Mutations in a minibinder against the bacterial plasmid maintenance system killer protein

The target was the plasmid maintenance system killer protein from bacteria.

Target sequence: MIKSFADRDTERLFMGRKSRAIPEQARRRAQVKLAQLNRVESVEELARPPGNRLHKLSGDREGQWSVSINARYRICFLFEDGDAHDVEVTDYH

Starting minibinder sequence: RRRRSRRAKEERDKLFSIFEQVLKNNPGVKNPKDIARAIFRAFSKAGIPVTDSDFERFVRLLESVDKDDDKEDFIDDVSLGFFLFVFFLVDEQ

Here is the predicted structure of the unmutated complex.
Amino acid sequence: MIKSFADRDTERLFMGRKSRAIPEQARRRAQVKLAQLNRVESVEELARPPGNRLHKLSGDREGQWSVSINARYRICFLFEDGDAHDVEVTDYH
Amino acid sequence: RRRRSRRAKEERDKLFSIFEQVLKNNPGVKNPKDIARAIFRAFSKAGIPVTDSDFERFVRLLESVDKDDDKEDFIDDVSLGFFLFVFFLVDEQ
Repeated sequence: MIKSFADRDTERLFMGRKSRAIPEQARRRAQVKLAQLNRVESVEELARPPGNRLHKLSGDREGQWSVSINARYRICFLFEDGDAHDVEVTDYH
Repeated sequence: RRRRSRRAKEERDKLFSIFEQVLKNNPGVKNPKDIARAIFRAFSKAGIPVTDSDFERFVRLLESVDKDDDKEDFIDDVSLGFFLFVFFLVDEQ
């Protein structure tokens, strides 16, 4: 379950509201993937579909996971004991 | 609870196995309704109880995800829509 967001724009996106976190064209896919993240009981369930490109991050984001939204945007999050924390929609840079 | 969660996960995994087989058997299909029909035929053969309302809900989910700009991700978008549909079917009692 999602327990916290890293920023208000991601939280608004999850709530189905207008958000600057992602362009309008990709908003629905982002919301659907956030809904998936909210329902999974283990991080391994996010390996489907393969377009999620589930992987661990390194460097400045070490300890976080990544789920791809499209070529430019991803969801970054910590996953602990069935819960997602500090959920952030951000670009790949 | 943990035991209930494991049983639900096992049920979801079974439905995903059927879905993946349908995709293998229908590799050229790009229409959400055609994929949904093939999946529901496979569910019927497997004795999984689904209704016309379940079919319509699934088609709506597929259409909401499939409308984004990334045409090459059709199979991934269908899989994502199916993932959410399976949670409705299994977890919604």

All structures and outcomes described here were computed, and none has been tested by experiment.

The first design carried F83I and was predicted to bind more tightly than the starting sequence. With Phe83, the binder had no reliable placement on the target, so there were no earlier contacts to compare. Ile83, in the binder's fourth helix, rested against the target's Gln36, and its smaller side chain may have helped the helix settle there. This design became the template, the best so far and the base for further mutations.

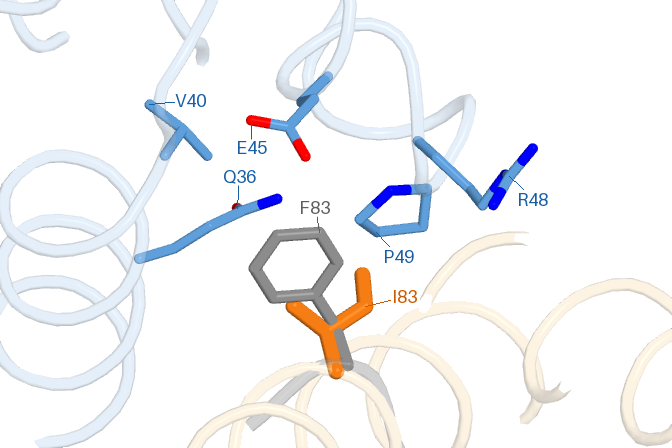
F83I with target residues Gln36, Val40, Glu45, Arg48 and Pro49, showing the old side chain in gray, the new one in orange and the target's residues in blue. Each close-up shows one of several predicted models, with close polar atoms joined by dashes; a bond that most other predictions lack is treated as absent in the text.

F16L, in the binder's first helix, was predicted to improve binding. Both Phe16 and Leu16 lay against the target's Arg48, so the contacts did not explain the gain. The mutation joined the template.

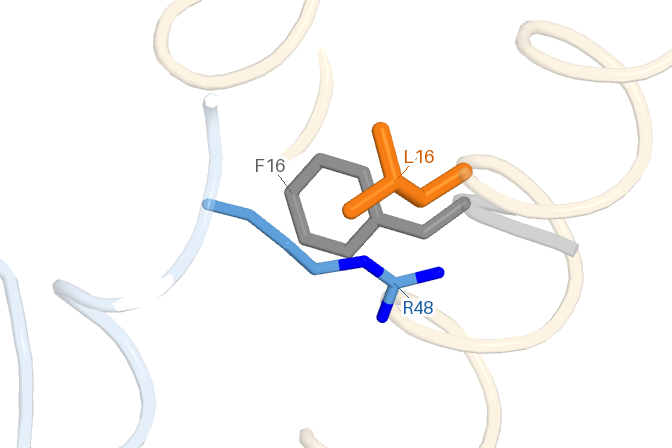
F16L beside the target's Arg48.

With L80D in the fourth helix, predicted binding was weaker, and Leu80 stayed. The leucine had nestled among the target's Val32, Lys33, Gln36 and Pro49. Aspartate still touched Val32 and Pro49, and it formed a salt bridge with Lys33 and a hydrogen bond to Gln36, while the binder's Ser5 picked up a contact with the target's Glu41. The new polar bonds probably could not repay the cost of stripping water from a carboxylate in a partly nonpolar site.

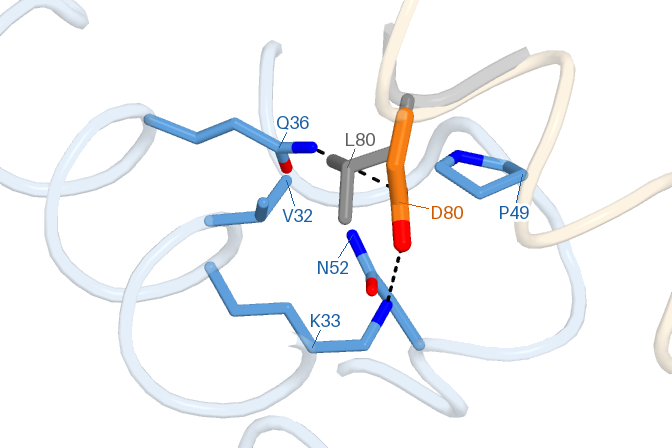
L80D with the target's Val32, Lys33, Gln36, Pro49 and Asn52.

D13Y, in the first helix, was predicted to impair binding and was dropped. Asp13 had formed a salt bridge with the target's Arg48, whereas tyrosine only grazed Glu44, Glu45 and Arg48. The ring apparently gave up a charge pair without finding a surface to lie on.

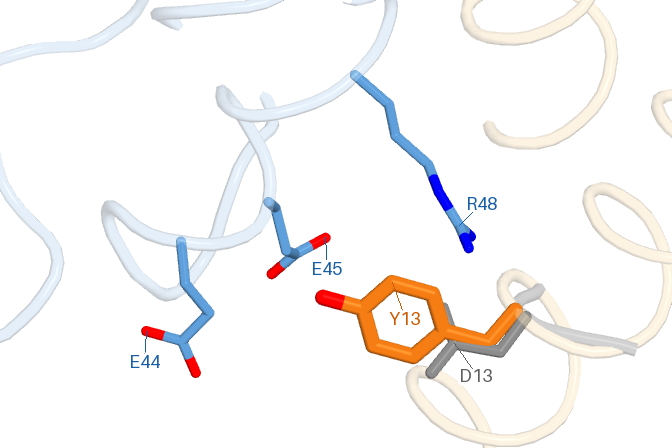
D13Y near the target's Glu44, Glu45 and Arg48.

The design with F88D was predicted to bind more tightly. Phe88, in the fourth helix, had made no lasting contact with the target, but Asp88 formed a salt bridge with its Arg39. That arginine also gained a salt bridge from the binder's Asp91 and a backbone hydrogen bond with Phe87, while losing its bridge to Glu92. An idle hydrophobic group had become a charge partner, which probably anchored this end of the helix. F88D was carried forward.

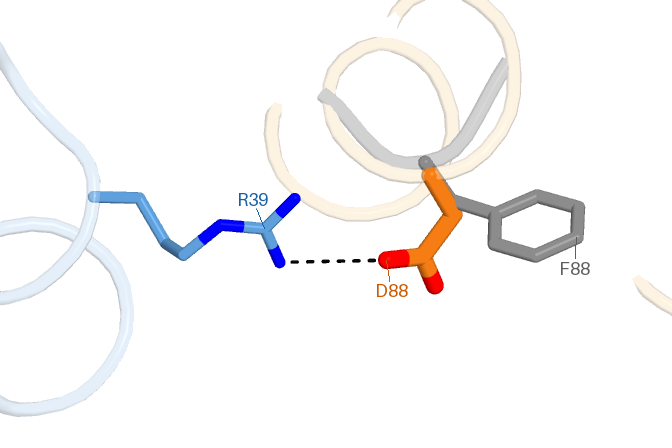
F88D and the target's Arg39.

Together, D13W and F87W made predicted binding much weaker, and neither was kept. Trp13 hardly reached the target's Arg48, with which Asp13 had paired. Trp87 leaned on the target's Arg39 and Val40 as Phe87 had, but lacked the backbone hydrogen bond to Arg39. The binder's Lys9 also lost touch with the target's Glu45. Each tryptophan cost a polar interaction, and their shares of the loss could not be separated.

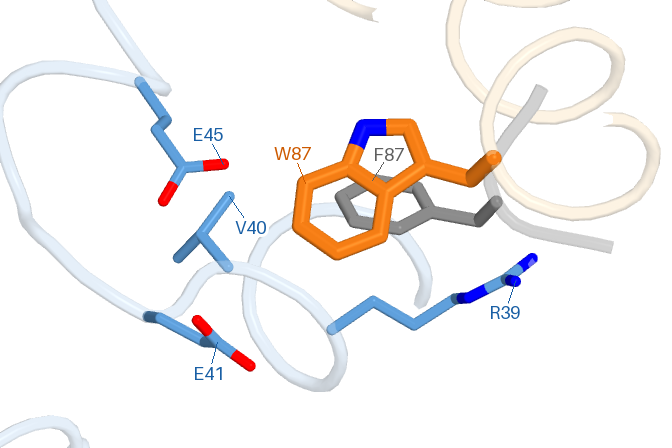
F87W with the target's Arg39, Val40, Glu41 and Glu45.

L84Y, in the fourth helix, was predicted to impair binding severely. Leu84 had fitted against the target's Ala35 and Gln36, while tyrosine left both and merely brushed Arg39. The ring was probably too large for a place where the two helices came close. A new contact between the binder's Glu20 and the target's Arg48 did not compensate, and the template kept Leu84.

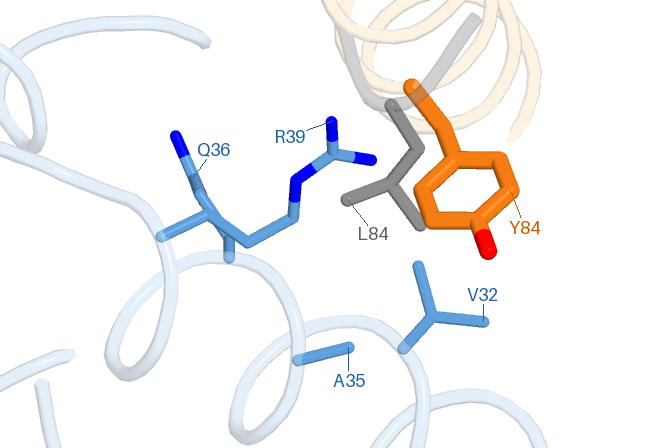
L84Y with the target's Val32, Ala35, Gln36 and Arg39.

A design combining D76M and L80I, both in the fourth helix, was predicted to bind more weakly and was set aside. Asp76 had touched the target's Pro49 and hydrogen-bonded to the backbone of Gly51. Methionine lay against Arg29 and Gly51 without that bond. Ile80 retained the leucine's contacts with Val32, Lys33 and Pro49 but lost Gln36. Either the missing bond or the altered shape could have been responsible.

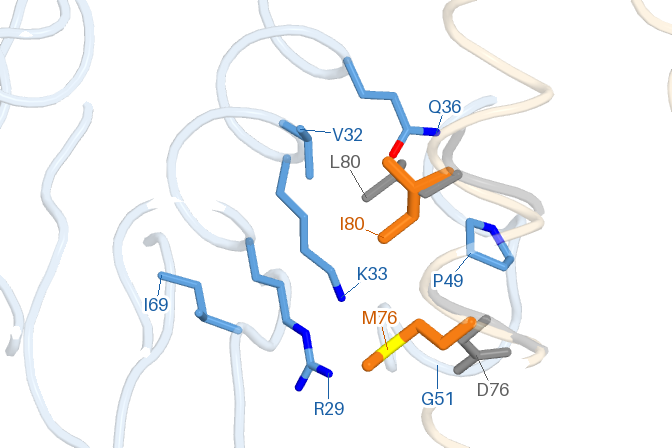
L80I and D76M with the target's Arg29, Val32, Lys33, Gln36, Pro49, Gly51 and Ile69.

R1N and D69W, both in binder loops, together left predicted binding about the same, so the template stood. Position 1 had no steady contact with the target in either form. Trp69 gave up the salt bridge from Asp69 to the target's Arg29 and found no other partner, while the binder's Val65 came against the target's Val32. The bridge seemed dispensable, although the other changes might have masked its loss.

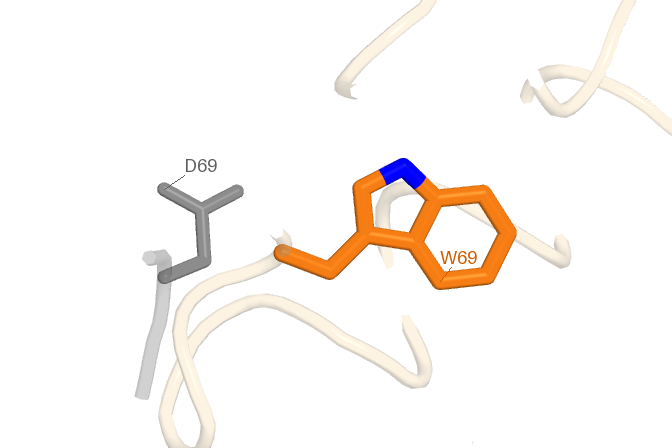
D69W, with the old binder laid onto the new pose and no target residue close enough to be drawn.

The loop mutation S64V made little difference to predicted binding and was not adopted. Ser64 had hydrogen-bonded to the target's Arg28, and valine rested against the same residue instead. Arginine offers nonpolar carbons as well as a charged tip, and the two kinds of contact appeared to be worth about the same here.

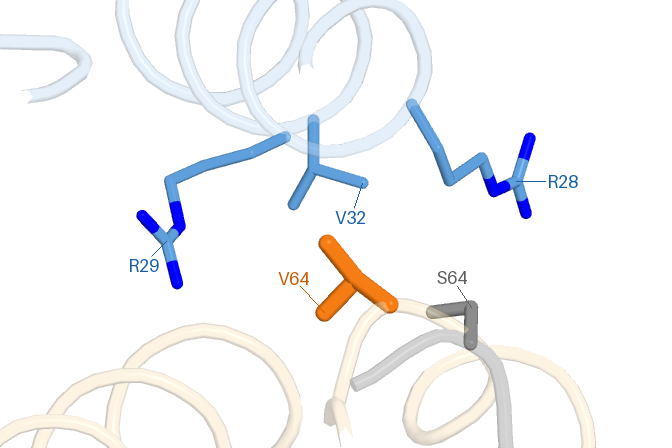
S64V with the target's Arg28, Arg29 and Val32, with the old binder laid onto the new pose.

Predicted binding was weaker with F87E, and the template was unchanged. Glutamate preserved the backbone hydrogen bond to the target's Arg39 but lost the phenylalanine's packing against Arg39 and Val40. It also put a negative charge near the target's Glu45, so repulsion probably added to the cost. Elsewhere, the binder's Arg3 gained a salt bridge with the target's Asp81, and Lys9 parted from Glu45.

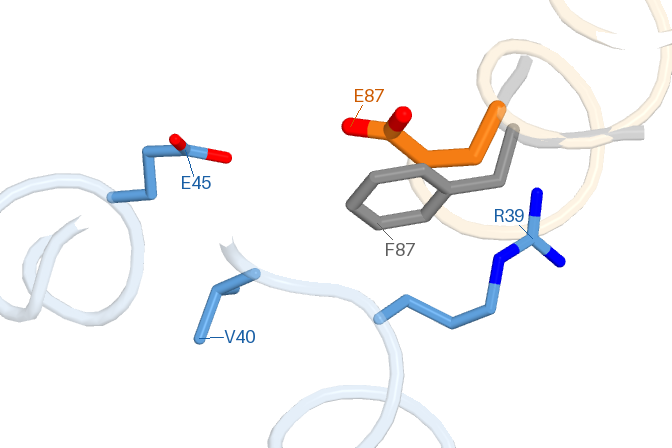
F87E with the target's Arg39, Val40 and Glu45.

F87L, at the same position, was predicted to strengthen binding and entered the template. Leucine kept both the backbone hydrogen bond and the side-chain contact with the target's Arg39, though the contact with Val40 disappeared, as did that between the binder's Lys9 and Glu45. These losses could not explain a gain, but a compact, uncharged side chain may simply have fitted beside Arg39 more easily than the ring.

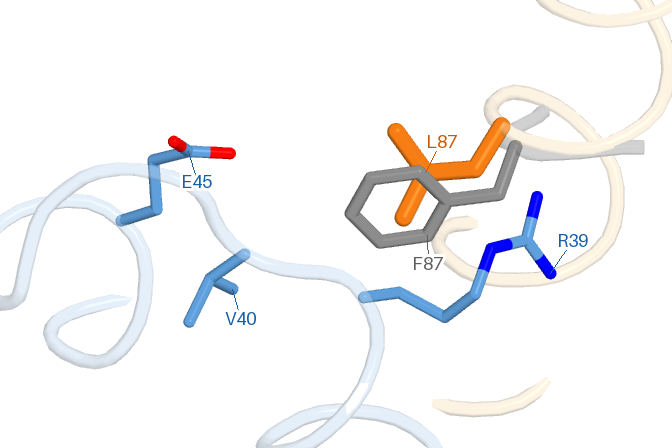
F87L with the target's Arg39, Val40 and Glu45.

S44R, in the binder's second helix, had no clear effect on predicted binding and was not kept. Neither serine nor arginine engaged the target, so the added charge had no partner there.

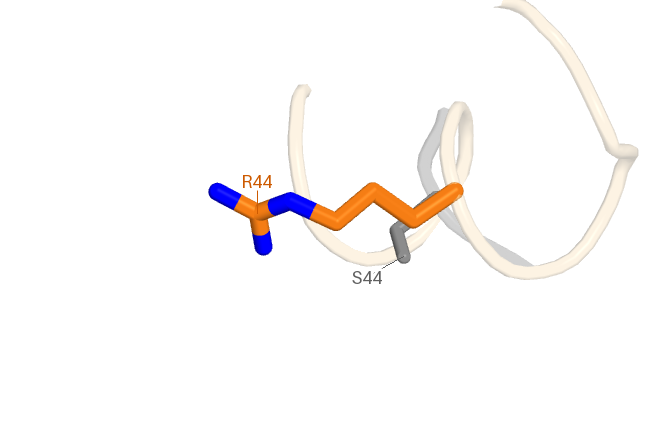
S44R, with no target residue close enough to be drawn.

The design with R12L, in the first helix, was predicted to bind about as tightly as the template, which retained Arg12. The arginine's salt bridge with the target's Glu45 gave way to a glancing leucine contact. Meanwhile the binder's Asp13, whose pairing with the target's Arg48 had lapsed in the template, formed that bridge again. One charge pair may have made up for the other.

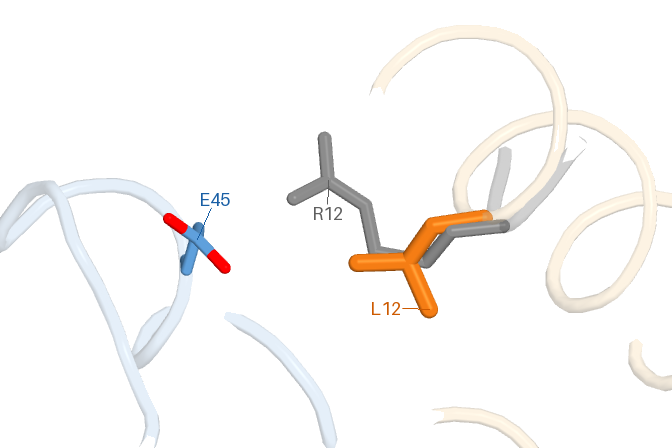
R12L beside the target's Glu45.

Predicted binding scarcely moved with E10R, also in the first helix. Position 10 held no lasting contact with the target with either charge, and the template kept its glutamate.

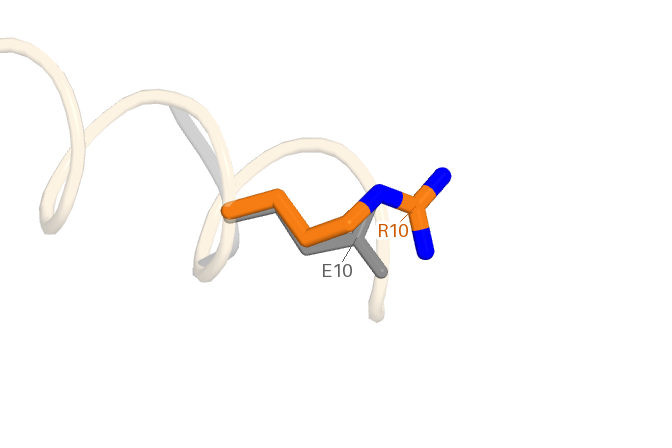
E10R, with no target residue close enough to be drawn.

L16G left predicted binding essentially unchanged, and Leu16 remained. Glycine lost the leucine's contact with the target's Arg48, which suggested that this contact contributed little. The earlier gain from F16L may therefore have owed more to removing phenylalanine than to adding leucine.

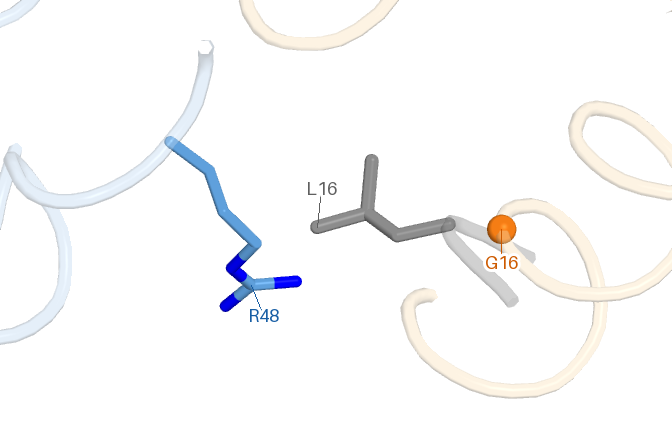
L16G beside the target's Arg48.

With L80F, the binder was predicted to bind far more weakly, and the mutation was discarded. Phenylalanine touched the target's Val32, Lys33, Gln36 and Pro49, just as leucine had, and also reached Asn52. The binder's Val65 gained a contact with Val32 as well. Touching more residues did not mean a better fit, and the rigid ring probably crowded a site suited to leucine.

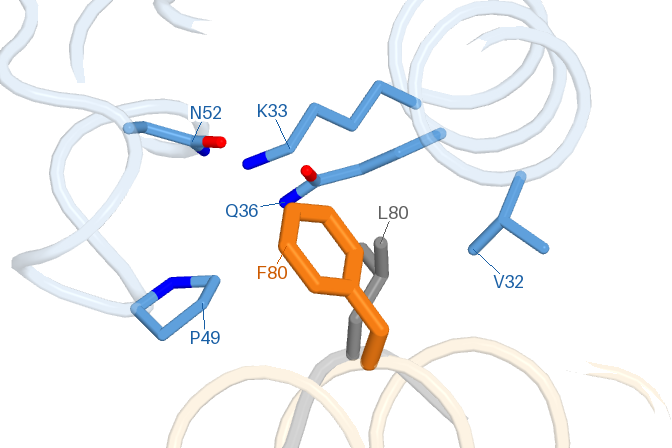
L80F with the target's Val32, Lys33, Gln36, Pro49 and Asn52.

The pair D13Q and L87W was predicted to impair binding greatly and was not carried forward. Asp13 only skimmed the target's Arg48 in this template, and glutamine did likewise. Trp87 lay against the target's Arg39 and Val40 but lost the backbone hydrogen bond to Arg39, and the binder's Leu16 came away from Arg48. Both designs with Trp87 lacked that bond, which suggested that the large ring displaced the helix, but both also changed position 13, so the cause remained uncertain.

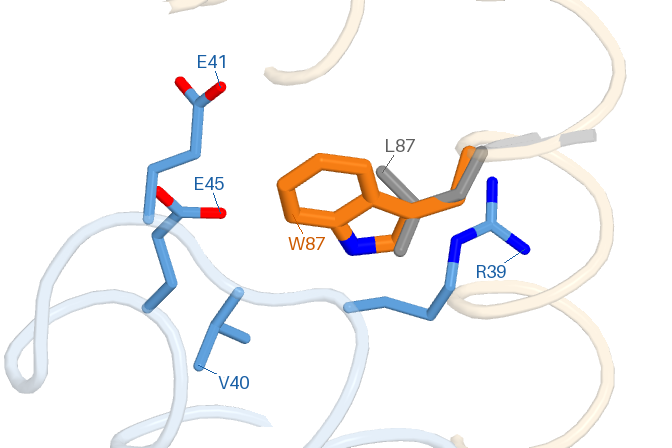
L87W with the target's Arg39, Val40, Glu41 and Glu45.

Predicted binding was stronger with A38L and S64P together, and both entered the template. Position 38, in the second helix, had no steady target contact as alanine or leucine. Pro64 replaced the serine's hydrogen bond to the target's Arg28 with a packing contact. Valine had made the same exchange without benefit, so that contact alone was an unlikely explanation. Proline may have stiffened the loop, or Leu38 may have steadied the binder's fold, but neither was tested alone.

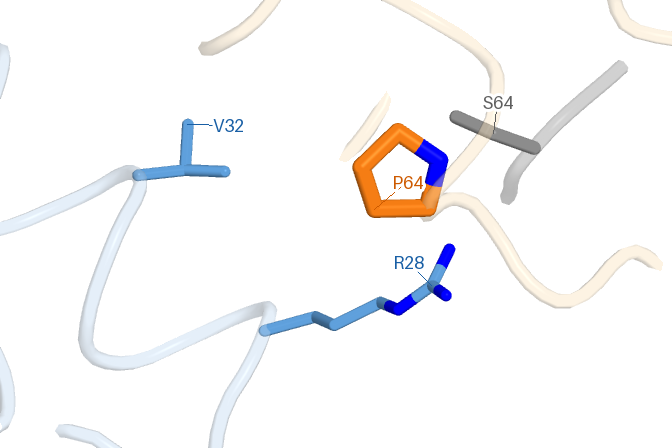
S64P with the target's Arg28 and Val32.

That design was the best overall, carrying F16L, A38L, S64P, F83I, F87L and F88D. It was predicted to bind much more tightly than the starting sequence, and its modelled interface was confident.

Final sequence: RRRRSRRAKEERDKLLSIFEQVLKNNPGVKNPKDIARLIFRAFSKAGIPVTDSDFERFVRLLEPVDKDDDKEDFIDDVSLGFILFVLDLVDEQ

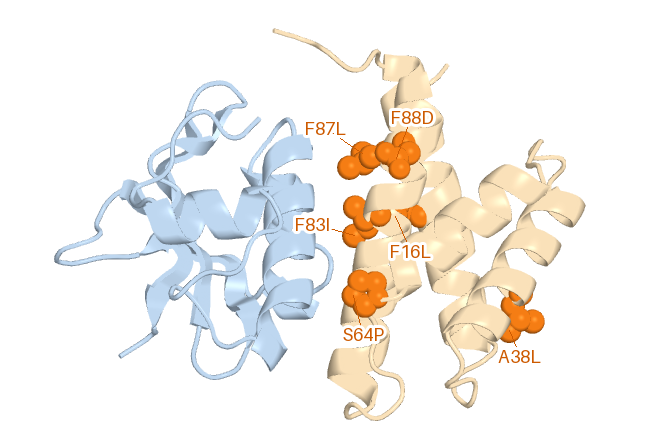
The whole final complex, with the target in pale blue, the binder in pale orange and the side chains that differ from the start as orange spheres.

Overall, the predictions favored a binder whose fourth helix presented medium-sized aliphatic side chains to the target. Leu80 sat among the target's Val32, Lys33, Gln36 and Pro49, and Leu84 against Ala35 and Gln36. Leu87 lay beside Arg39, and Ile83 ended up against Arg48. Aromatic residues fared worse at all of these binder positions, as did acidic ones at 80 and 87.

Around that core, the predictions favored acidic partners for the target's arginines, most clearly Asp88, which shared Arg39 with Asp91. In the final model, the binder's Asp69 and Asp77 also paired with Arg29, and Glu20 with Arg48, while Asp76 hydrogen-bonded to the backbone of Gly51. The binder's Arg4 and Arg12 met the target's Glu41 and Glu45, and Pro64 rested on Arg28. These outer contacts were less firmly supported, since several were never tested alone and those at 12 and 69 could be lost with little change. The predictions thus favored keeping the aliphatic core and the bonds to Arg39, while avoiding bulky rings in the core or at position 13 and a negative charge beside the target's Glu45.